Substitutions in a nanobody modelled against ribulose-phosphate 3-epimerase

The starting design is a 122-residue nanobody that sits against the two chain ends of its target, ribulose-phosphate 3-epimerase, and the loops beside them. Every structure and binding outcome described here is a computational prediction, not a measurement.

Target sequence: MPHILAPSLLSADFAELRTAVELIEEGLAGWHHLDVMDGVFVPNISFGLPVIKAIRKYAKKPFDVHLMIVRPDQYIGAFRDAGADHLTVHYEACPHLHRSIQAIKAAGMKAGVALNPHTPVAHLEDVLADIDVVCLMSVNPGFGGQAFIERTYAKITALKALREKTGSKALIEIDGGVGMNNAKQLVDAGADVLVAGNSVFGAKEPRRAMEELAGLG

Starting nanobody sequence: EVQLQASGGGFVQPGGSLRLSCAASGSTSNIYAMGWFRQAPGKEREFVSAIYTNRSGKSYYADSVKGRFTISRDNSKNTVYLQMNSLRAEDTATYYCAPFPYYAPRDRYDYWGQGTQVTVSS

Co-folded model of the target and the binder:
């Protein structure tokens, strides 16, 4: 089974979002990755509910929504209504993480949990069986185009072991600094989903970049 | 769910041609493309080609095979073909067909099957 490529719209031209969505729909990619930032959890503001709702109609592929926001629980229903298929909240933003996971699933979405670079995967042990996607941040969240954090490989290994120990079905998603120089090593280490922003939308030929990143193997 | 059966491998001389088939059975609602990967002994598995199954039939190729290989589909038979022309010794490998799913299962190994051997040699 090939890994899933999830191009990140954060690196797209926001004035041409329909074009970016259609590029992903026509490309060798599985998911749209949508980074929502509130300026409080991370030092940047991106886009949110009205933008996601507006672009939903141009996409048949899943919307993989990543919330880099404080107090995300109050927005779970709203993101489902806007068209999210997966909703990922940060461990660091959810003091009642088990409740947050259950609320996401009750709203009819796949539940994701993201970990900042400093957060050990061991913190997920008692909820990992309830999680559909674990997103390992391989950069500090809040900006595209950052350099990949090498500690991520050890976190993938630890998460694979924890997944086996707990009988979890969670996919391992890597977000940050992913490109052709590390994508194959990430997949070989056990990544199921690669989030790529600048490596796709900043490439001379974005469609070819998607082919190369999706066609590893 | 989906079951993929690769066939059509064999022995061929350099410059020759082979046509591989990948027949799909079971549910295909979770896939947006089907493709070919290959693995030579002692080497890592690599992407060869893919084709959309649900829309325009857009095709994708690795640089090493562009211009020599053509992927196509027959939706009436749920079958994808790889026409391999101008074969070279470096094309020798086991060829696997695989789905490109919307939602990957945790254990991806179950979808690769046995593959079909292609040997290019004088």

Residues are numbered sequentially along each chain, without an antibody numbering scheme, and all substitutions are in the binder. Its CDR3 lies across target Met1 and Pro2 and extends toward Lys61, Pro62 and His86. Binder Tyr32 and Tyr52 hydrogen-bond to the target backbone between Glu25 and Gly30, while the framework contacts target Leu28 and the C-terminus. This design is the first lead.

Candidate 1. Introduce Y32E+Y52D and the predicted result is a large decline in binding. In the current lead, these CDR1 and CDR2 tyrosines together cover target Glu25 to Gly30. Short acids remove that aromatic surface and may be repelled by target Glu25 and Glu26. The variant has no reliable pose, so this remains an inference.

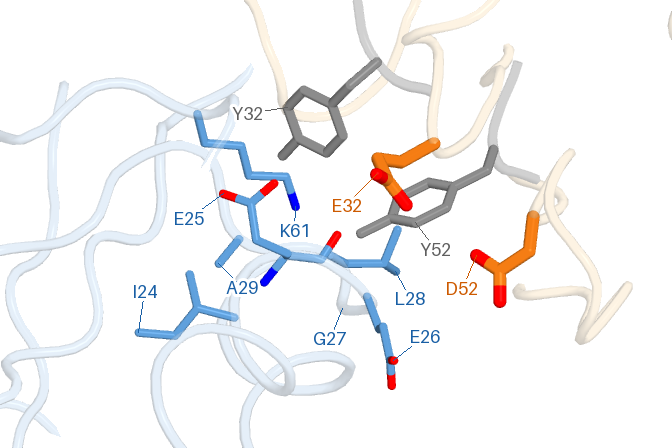
Y32E+Y52D near target Glu25 to Ala29 and Lys61, with old side chains in gray, new ones in orange and target residues in blue. Throughout, dashed lines are the polar contacts of just the one model drawn; the text follows the consensus of the predictions, so the two can differ.

Candidate 2. Adding Y32F to the binder should make binding weaker. Tyr32 rests on target Leu28, Ala29, Gly30 and Lys61 and hydrogen-bonds to the Ala29 and Gly30 backbone. Phenylalanine lacks only the hydroxyl, which may help seat this particular design, although the variant's placement is too uncertain to confirm that.

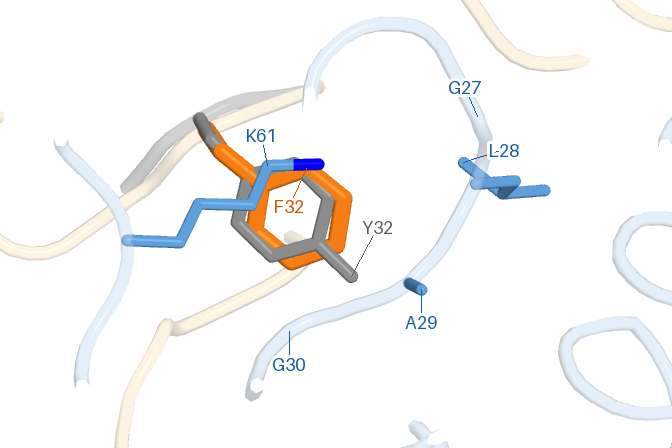
Y32F, laid onto the earlier design's pose, beside target Gly27 to Gly30 and Lys61.

Candidate 3. For the F100I+Y102L+A104T variant, predicted binding deteriorates. In CDR3, Phe100 lies against target Pro2 and Leu28, Tyr102 against Lys61 and Pro62, and Ala104 only grazes the target. Two rings give way to smaller aliphatic groups, but no dependable pose emerges and the effects cannot be separated.

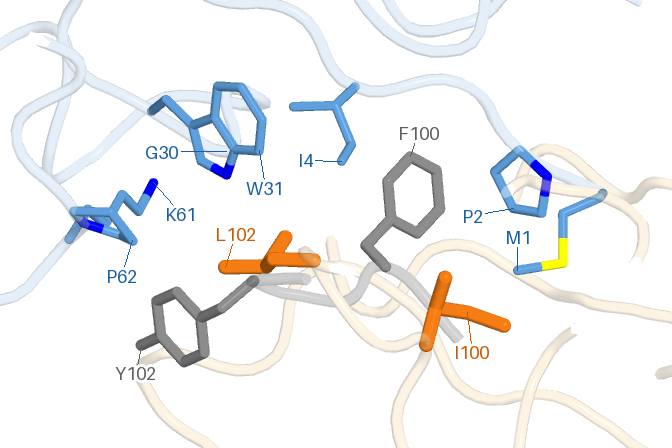
F100I and Y102L near target Pro2, Trp31, Lys61 and Pro62.

Candidate 4. Introduce F100Q+Y103E and a decline in binding is expected. Glutamine brings a polar amide to the nonpolar site at target Pro2 and Leu28. Glutamate replaces the ring resting on target His86, close to acidic Asp85. Either could be unfavorable, and the model cannot place this variant with confidence.

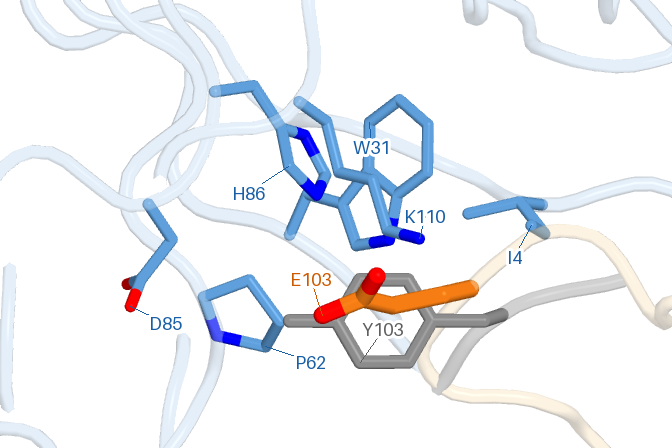
Y103E among target Trp31, Pro62, Asp85, His86 and Lys110.

Candidate 5. Adding A50S+Y102H+R106Q should make binding much weaker. Serine makes the CDR2 contact with target Leu28 more polar, and histidine shrinks the ring against target Lys61 and Pro62. Glutamine removes a like-charge pairing with target Arg163, but also shortens a side chain lying along Arg163 and Lys169. With no trustworthy pose, the cause stays open.

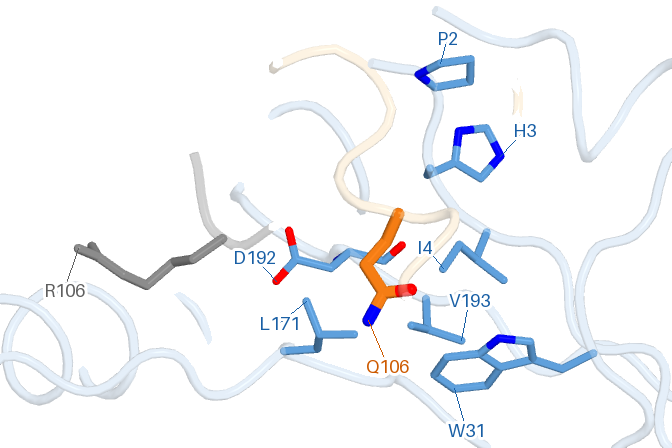
R106Q, laid onto the earlier design's pose, with target Pro2, His3, Ile4 and Asp192.

Candidate 6. For the Y102E+A104L+Y111L variant, binding probably persists about unchanged. Glu102 keeps the main-chain hydrogen bond to target Trp31 and the contact with Pro62, but no longer packs against Lys61. Leu104 makes only glancing contact, and Leu111 takes over the packing against target Met1. The pose shifts, with gains and losses elsewhere that may cancel. Neither tyrosine appears indispensable, and the starting design remains the current lead.

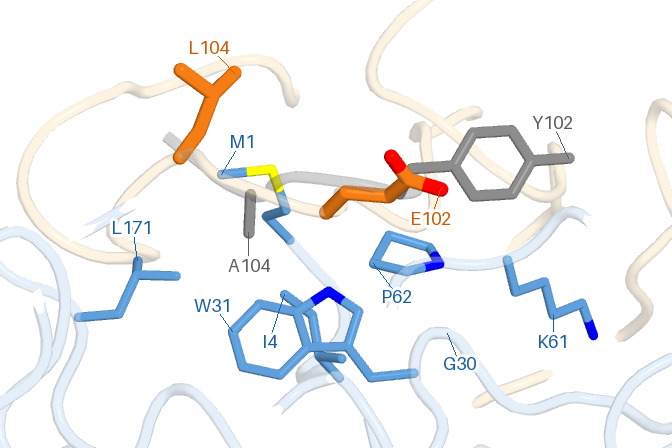
Y102E and A104L near target Met1, Trp31, Lys61, Pro62 and Leu171.

Candidate 7. Introduce P101G and the prediction is a large improvement in binding. Pro101 packs against target Met1, whereas glycine only brushes Met1 and Ile4. Binder Tyr32 and Tyr52 also each lose a hydrogen bond, so the lost contacts do not explain the gain. Removing proline's backbone constraint may let CDR3 settle more favorably. This variant becomes the current lead.

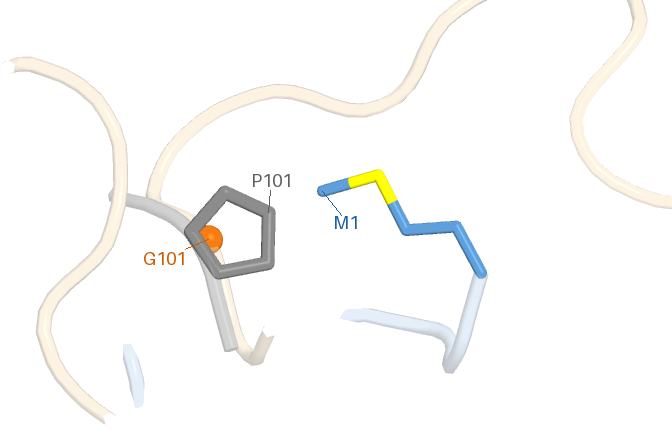
P101G beside target Met1.

Candidate 8. Adding Y32F+Y52K to the current lead should make binding far weaker. The binder adopts a different pose. Phe32 leaves target Leu28 to Gly30 for Pro2, His3 and Ile4, and Lys52 bonds to the Ala214 backbone instead of Glu25 and Gly27. Changing both tyrosines may leave this lead poorly anchored on that stretch.

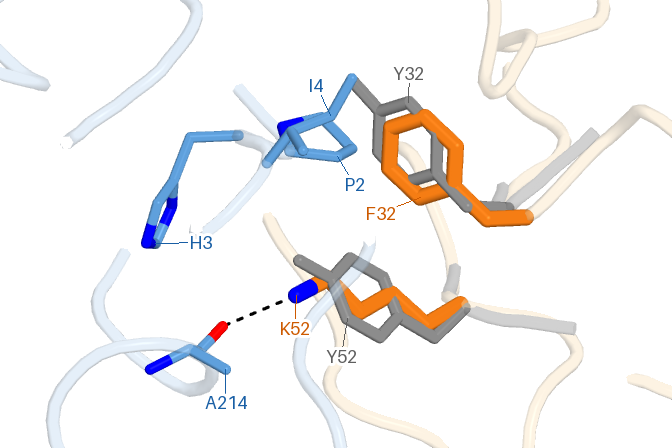
Y32F+Y52K, with the old binder laid onto the new pose, near target Pro2, His3, Ile4 and Ala214.

Candidate 9. For the S59G variant, predicted binding deteriorates sharply. Neither residue at this CDR2 position makes steady contact with the target, and binder Tyr111 loses its packing against target Met1. The contacts hardly account for so large an effect. Glycine might loosen the backbone next to binder Tyr60, which does touch the target.

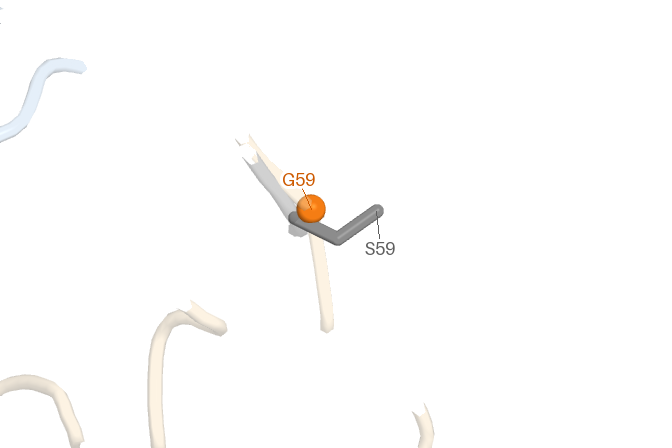
S59G, with no target residue close enough to be drawn.

Candidate 10. Introduce P99E+R108Y and the modelled result is a steep decline in binding. Pro99 rests on target Met1. In the current lead, Arg108 hydrogen-bonds to the backbone of target Met1 and Ala191 and forms a salt bridge with Asp192. Tyrosine cannot supply that charge, and glutamate is a poor match for methionine. Both explanations are tentative because the pose is unresolved.

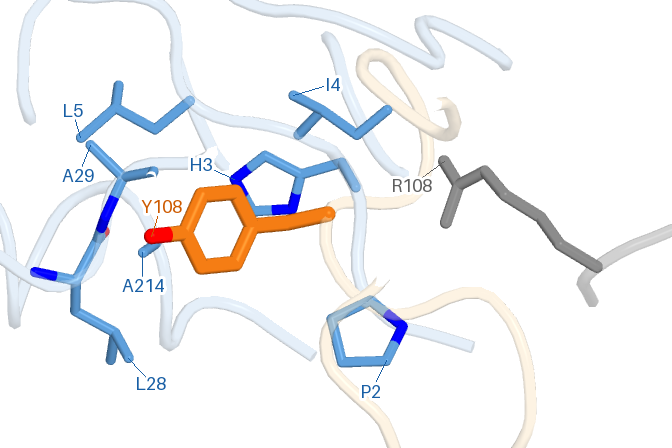
R108Y, laid onto the earlier design's pose, near target Pro2, His3, Ile4 and Leu5.

Candidate 11. Adding G101V+A104P should make binding tighter. Val101 restores packing against target Met1 without proline's backbone ring, and Pro104 turns a marginal contact into packing against target Ile4 and Leu171. Binder Tyr32 also regains its bond to the target Gly30 backbone. Compact nonpolar side chains seem to suit this hydrophobic patch, though their separate contributions are unknown. Both enter the current lead.

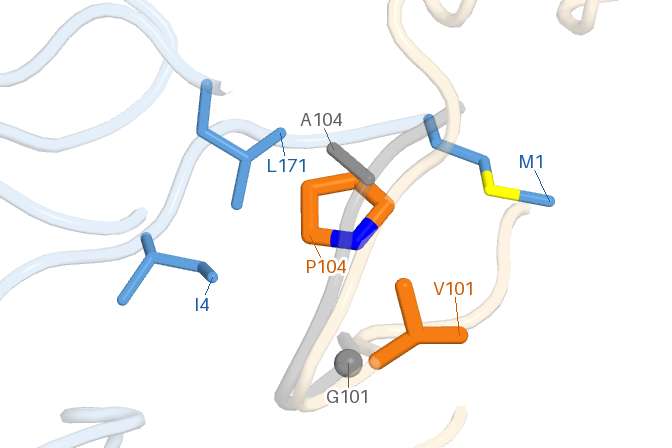
G101V+A104P beside target Met1, Ile4 and Leu171.

Candidate 12. For the I31V+Y32F+Y109S variant, binding probably improves. Phe32 gives up the hydrogen bond to target Gly30 but now covers Leu28 as well as Ala29 and Gly30. Position 31 has no steady contact before or after, and Ser109 drops a contact with target Gly190. Since Y32F alone is unfavorable in the starting design, its effect may depend on its surroundings, or the other substitutions may supply the gain. All three are carried forward.

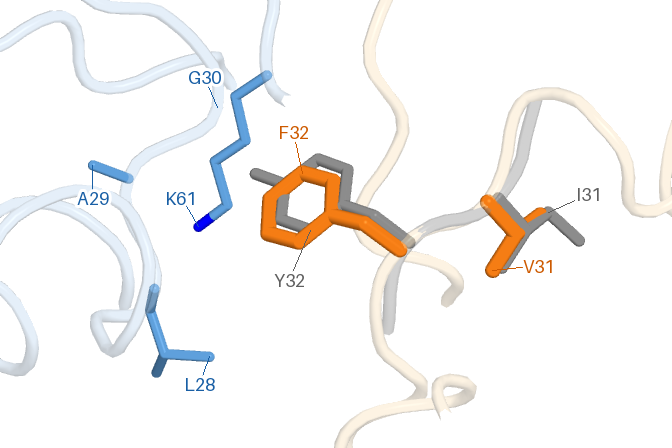
I31V and Y32F near target Leu28, Ala29, Gly30 and Lys61.

Candidate 13. Introduce Y52K+R55P and a large decline in binding is predicted. The pose changes, and Lys52 lies against target Pro2 and His3, far from the Glu25 to Gly27 backbone that Tyr52 binds. Arg55 only skims target Lys60, so little direct contact is lost there, but proline could distort CDR2. As in candidate 8, Lys52 alongside Phe32 accompanies a repositioned binder.

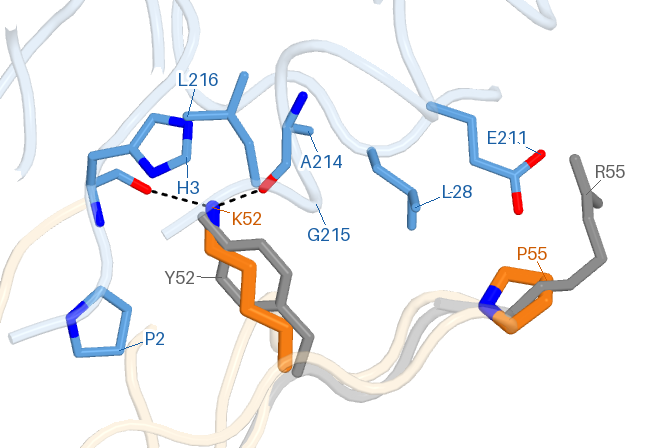
Y52K+R55P, with the old binder laid onto the new pose, near target Pro2, His3 and Ala214.

Candidate 14. Adding F32P+Y52E+Y103N should make binding much weaker. Pro32 loses steady contact with the target. Glu52 touches target Leu28 but makes none of the hydrogen bonds to Glu25, Glu26 and Gly27, plausibly because a carboxylate cannot donate to backbone carbonyls. Asn103 scarcely reaches target His86, whereas Tyr103 bonds to it and packs against Trp31 and Lys110. The pose shifts, and new contacts near the target's C-terminus apparently fail to compensate.

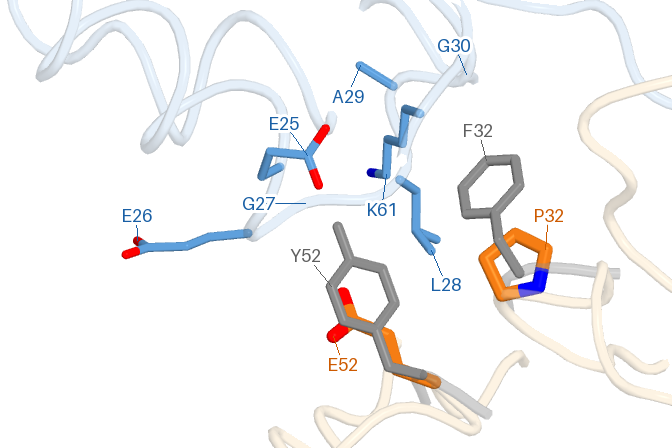
F32P and Y52E near target Glu25 to Gly30 and Lys61.

Candidate 15. For the S29D variant, predicted binding stays about the same. This CDR1 position makes no steady contact as serine or aspartate, which may explain why it tolerates a charge. Binder Tyr52 loses its bond to the target Glu26 backbone at no evident cost. The current lead is retained.

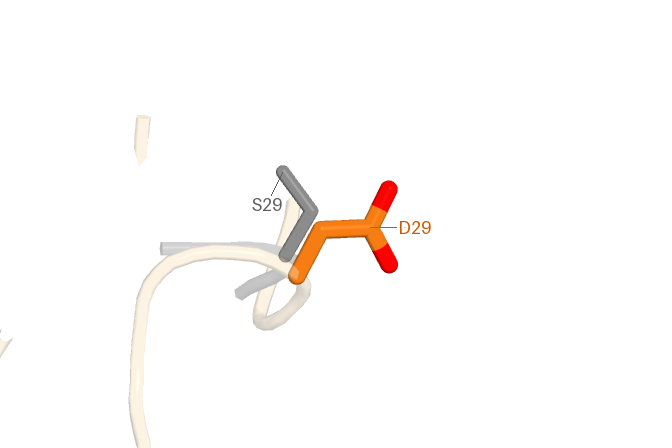
S29D, with no target residue near enough to be shown.

Candidate 16. Introduce A50V+R106Q+R108W and the expected result is a marked decline in binding. Val50 keeps the contact with target Leu28. Gln106 still bonds to the target Ser168 backbone but loses Arg163 and the salt bridge to Glu164. Trp108 packs against target Pro2 and His3, forfeiting the bonds to Met1 and Ala191 and the Asp192 salt bridge. The loss of these arginine networks is the likeliest cause, consistent with candidates 5 and 10.

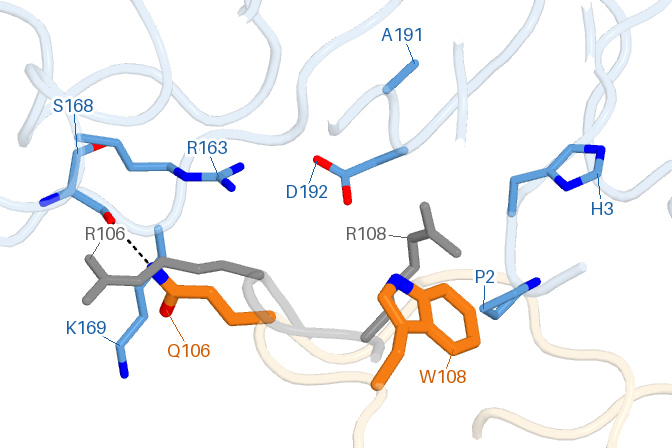
R106Q and R108W among target Pro2, His3, Arg163, Ser168, Ala191 and Asp192.

Candidate 17. Adding F32L+M34I+Y52K should make binding tighter. Leu32 packs only against target Leu28, and position 34 has no steady contact before or after. Lys52 retains the hydrogen bonds to the target Glu25, Glu26 and Gly27 backbone, a role suited to its ammonium group, although the bond to target Lys61 becomes a like-charge pairing. Binder Arg108 gains contact with target Pro2. In contrast to candidates 8 and 13, the lysine stays at this site, perhaps because Leu32 or Ile34 accommodates it. The three substitutions join the current lead.

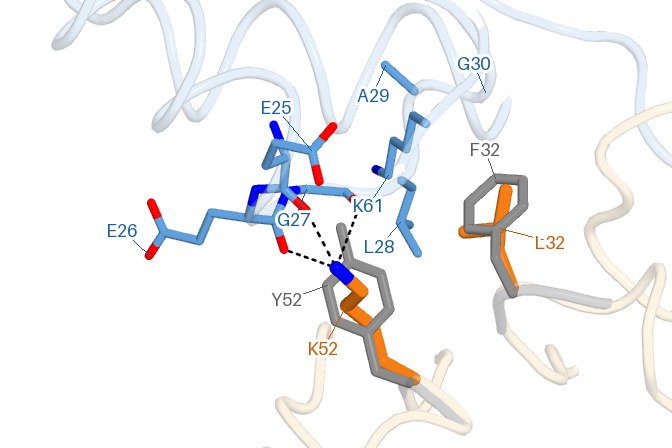
F32L and Y52K beside target Glu25 to Gly30 and Lys61.

Candidate 18. For the V101L+P105V variant, binding probably deteriorates. Val101 and Pro105 both pack against target Met1, whereas Leu101 only grazes Ile4 and Val105 has no steady contact. Binder Arg106 also loses its bonds to the backbone of target Arg163 and Ser168. The new residues are still nonpolar, which suggests that side-chain fit or loop shape is responsible.

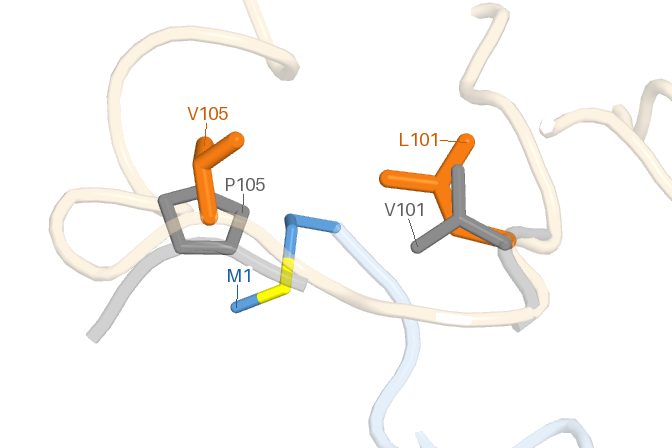
V101L+P105V beside target Met1.

The best design overall is candidate 17, which carries I31V+Y32L+M34I+Y52K+P101V+A104P+Y109S relative to the start. Its interface is modelled with confidence, and its predicted binding is far better than that of the starting design.

Final nanobody sequence: EVQLQASGGGFVQPGGSLRLSCAASGSTSNVLAIGWFRQAPGKEREFVSAIKTNRSGKSYYADSVKGRFTISRDNSKNTVYLQMNSLRAEDTATYYCAPFVYYPPRDRSDYWGQGTQVTVSS

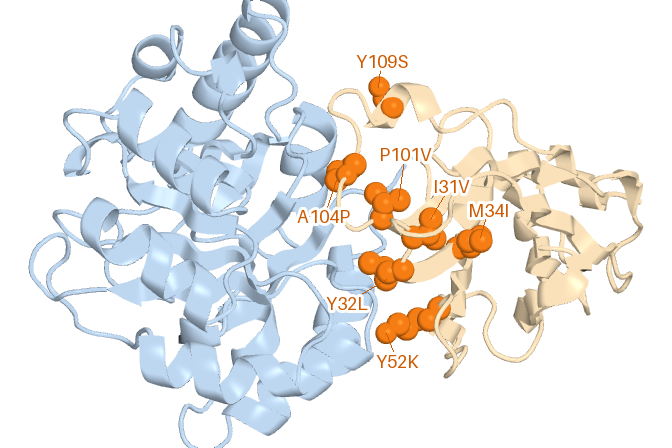
The whole final complex, with the target in pale blue, the binder in pale orange and side chains that differ from the start as orange spheres.

The predictions favor a binder that surrounds the target's N-terminus with nonpolar side chains. Binder Pro99, Val101, Pro105, Tyr111 and Trp112 enclose target Met1, Phe100 spans Pro2 and Leu28, and Pro104 covers Ile4 and Leu171. Position 101 does well as glycine or, together with Pro104, as valine. Binder Tyr103 supplies a ring against target Trp31, His86 and Lys110, while position 102, which bonds through its main chain, can accept glutamate. Arginines at 106 and 108 are favored for reaching both the target backbone and the acids Glu164 and Asp192.

Around target Leu28, the models favor nonpolar packing from binder positions 32, 47, 50 and 60. Position 52 suits a long hydrogen-bond donor directed at the target backbone from Glu25 to Gly27, either tyrosine or, in the presence of Leu32 and Ile34, lysine.

The predictions argue against acids at 52, acid or proline at 32, polar replacements for Phe100 or Tyr103, and loss of either arginine, though all of these appear only in combination with other substitutions. Glycine at 59 is disfavored on its own, even though that position has no steady contact with the target.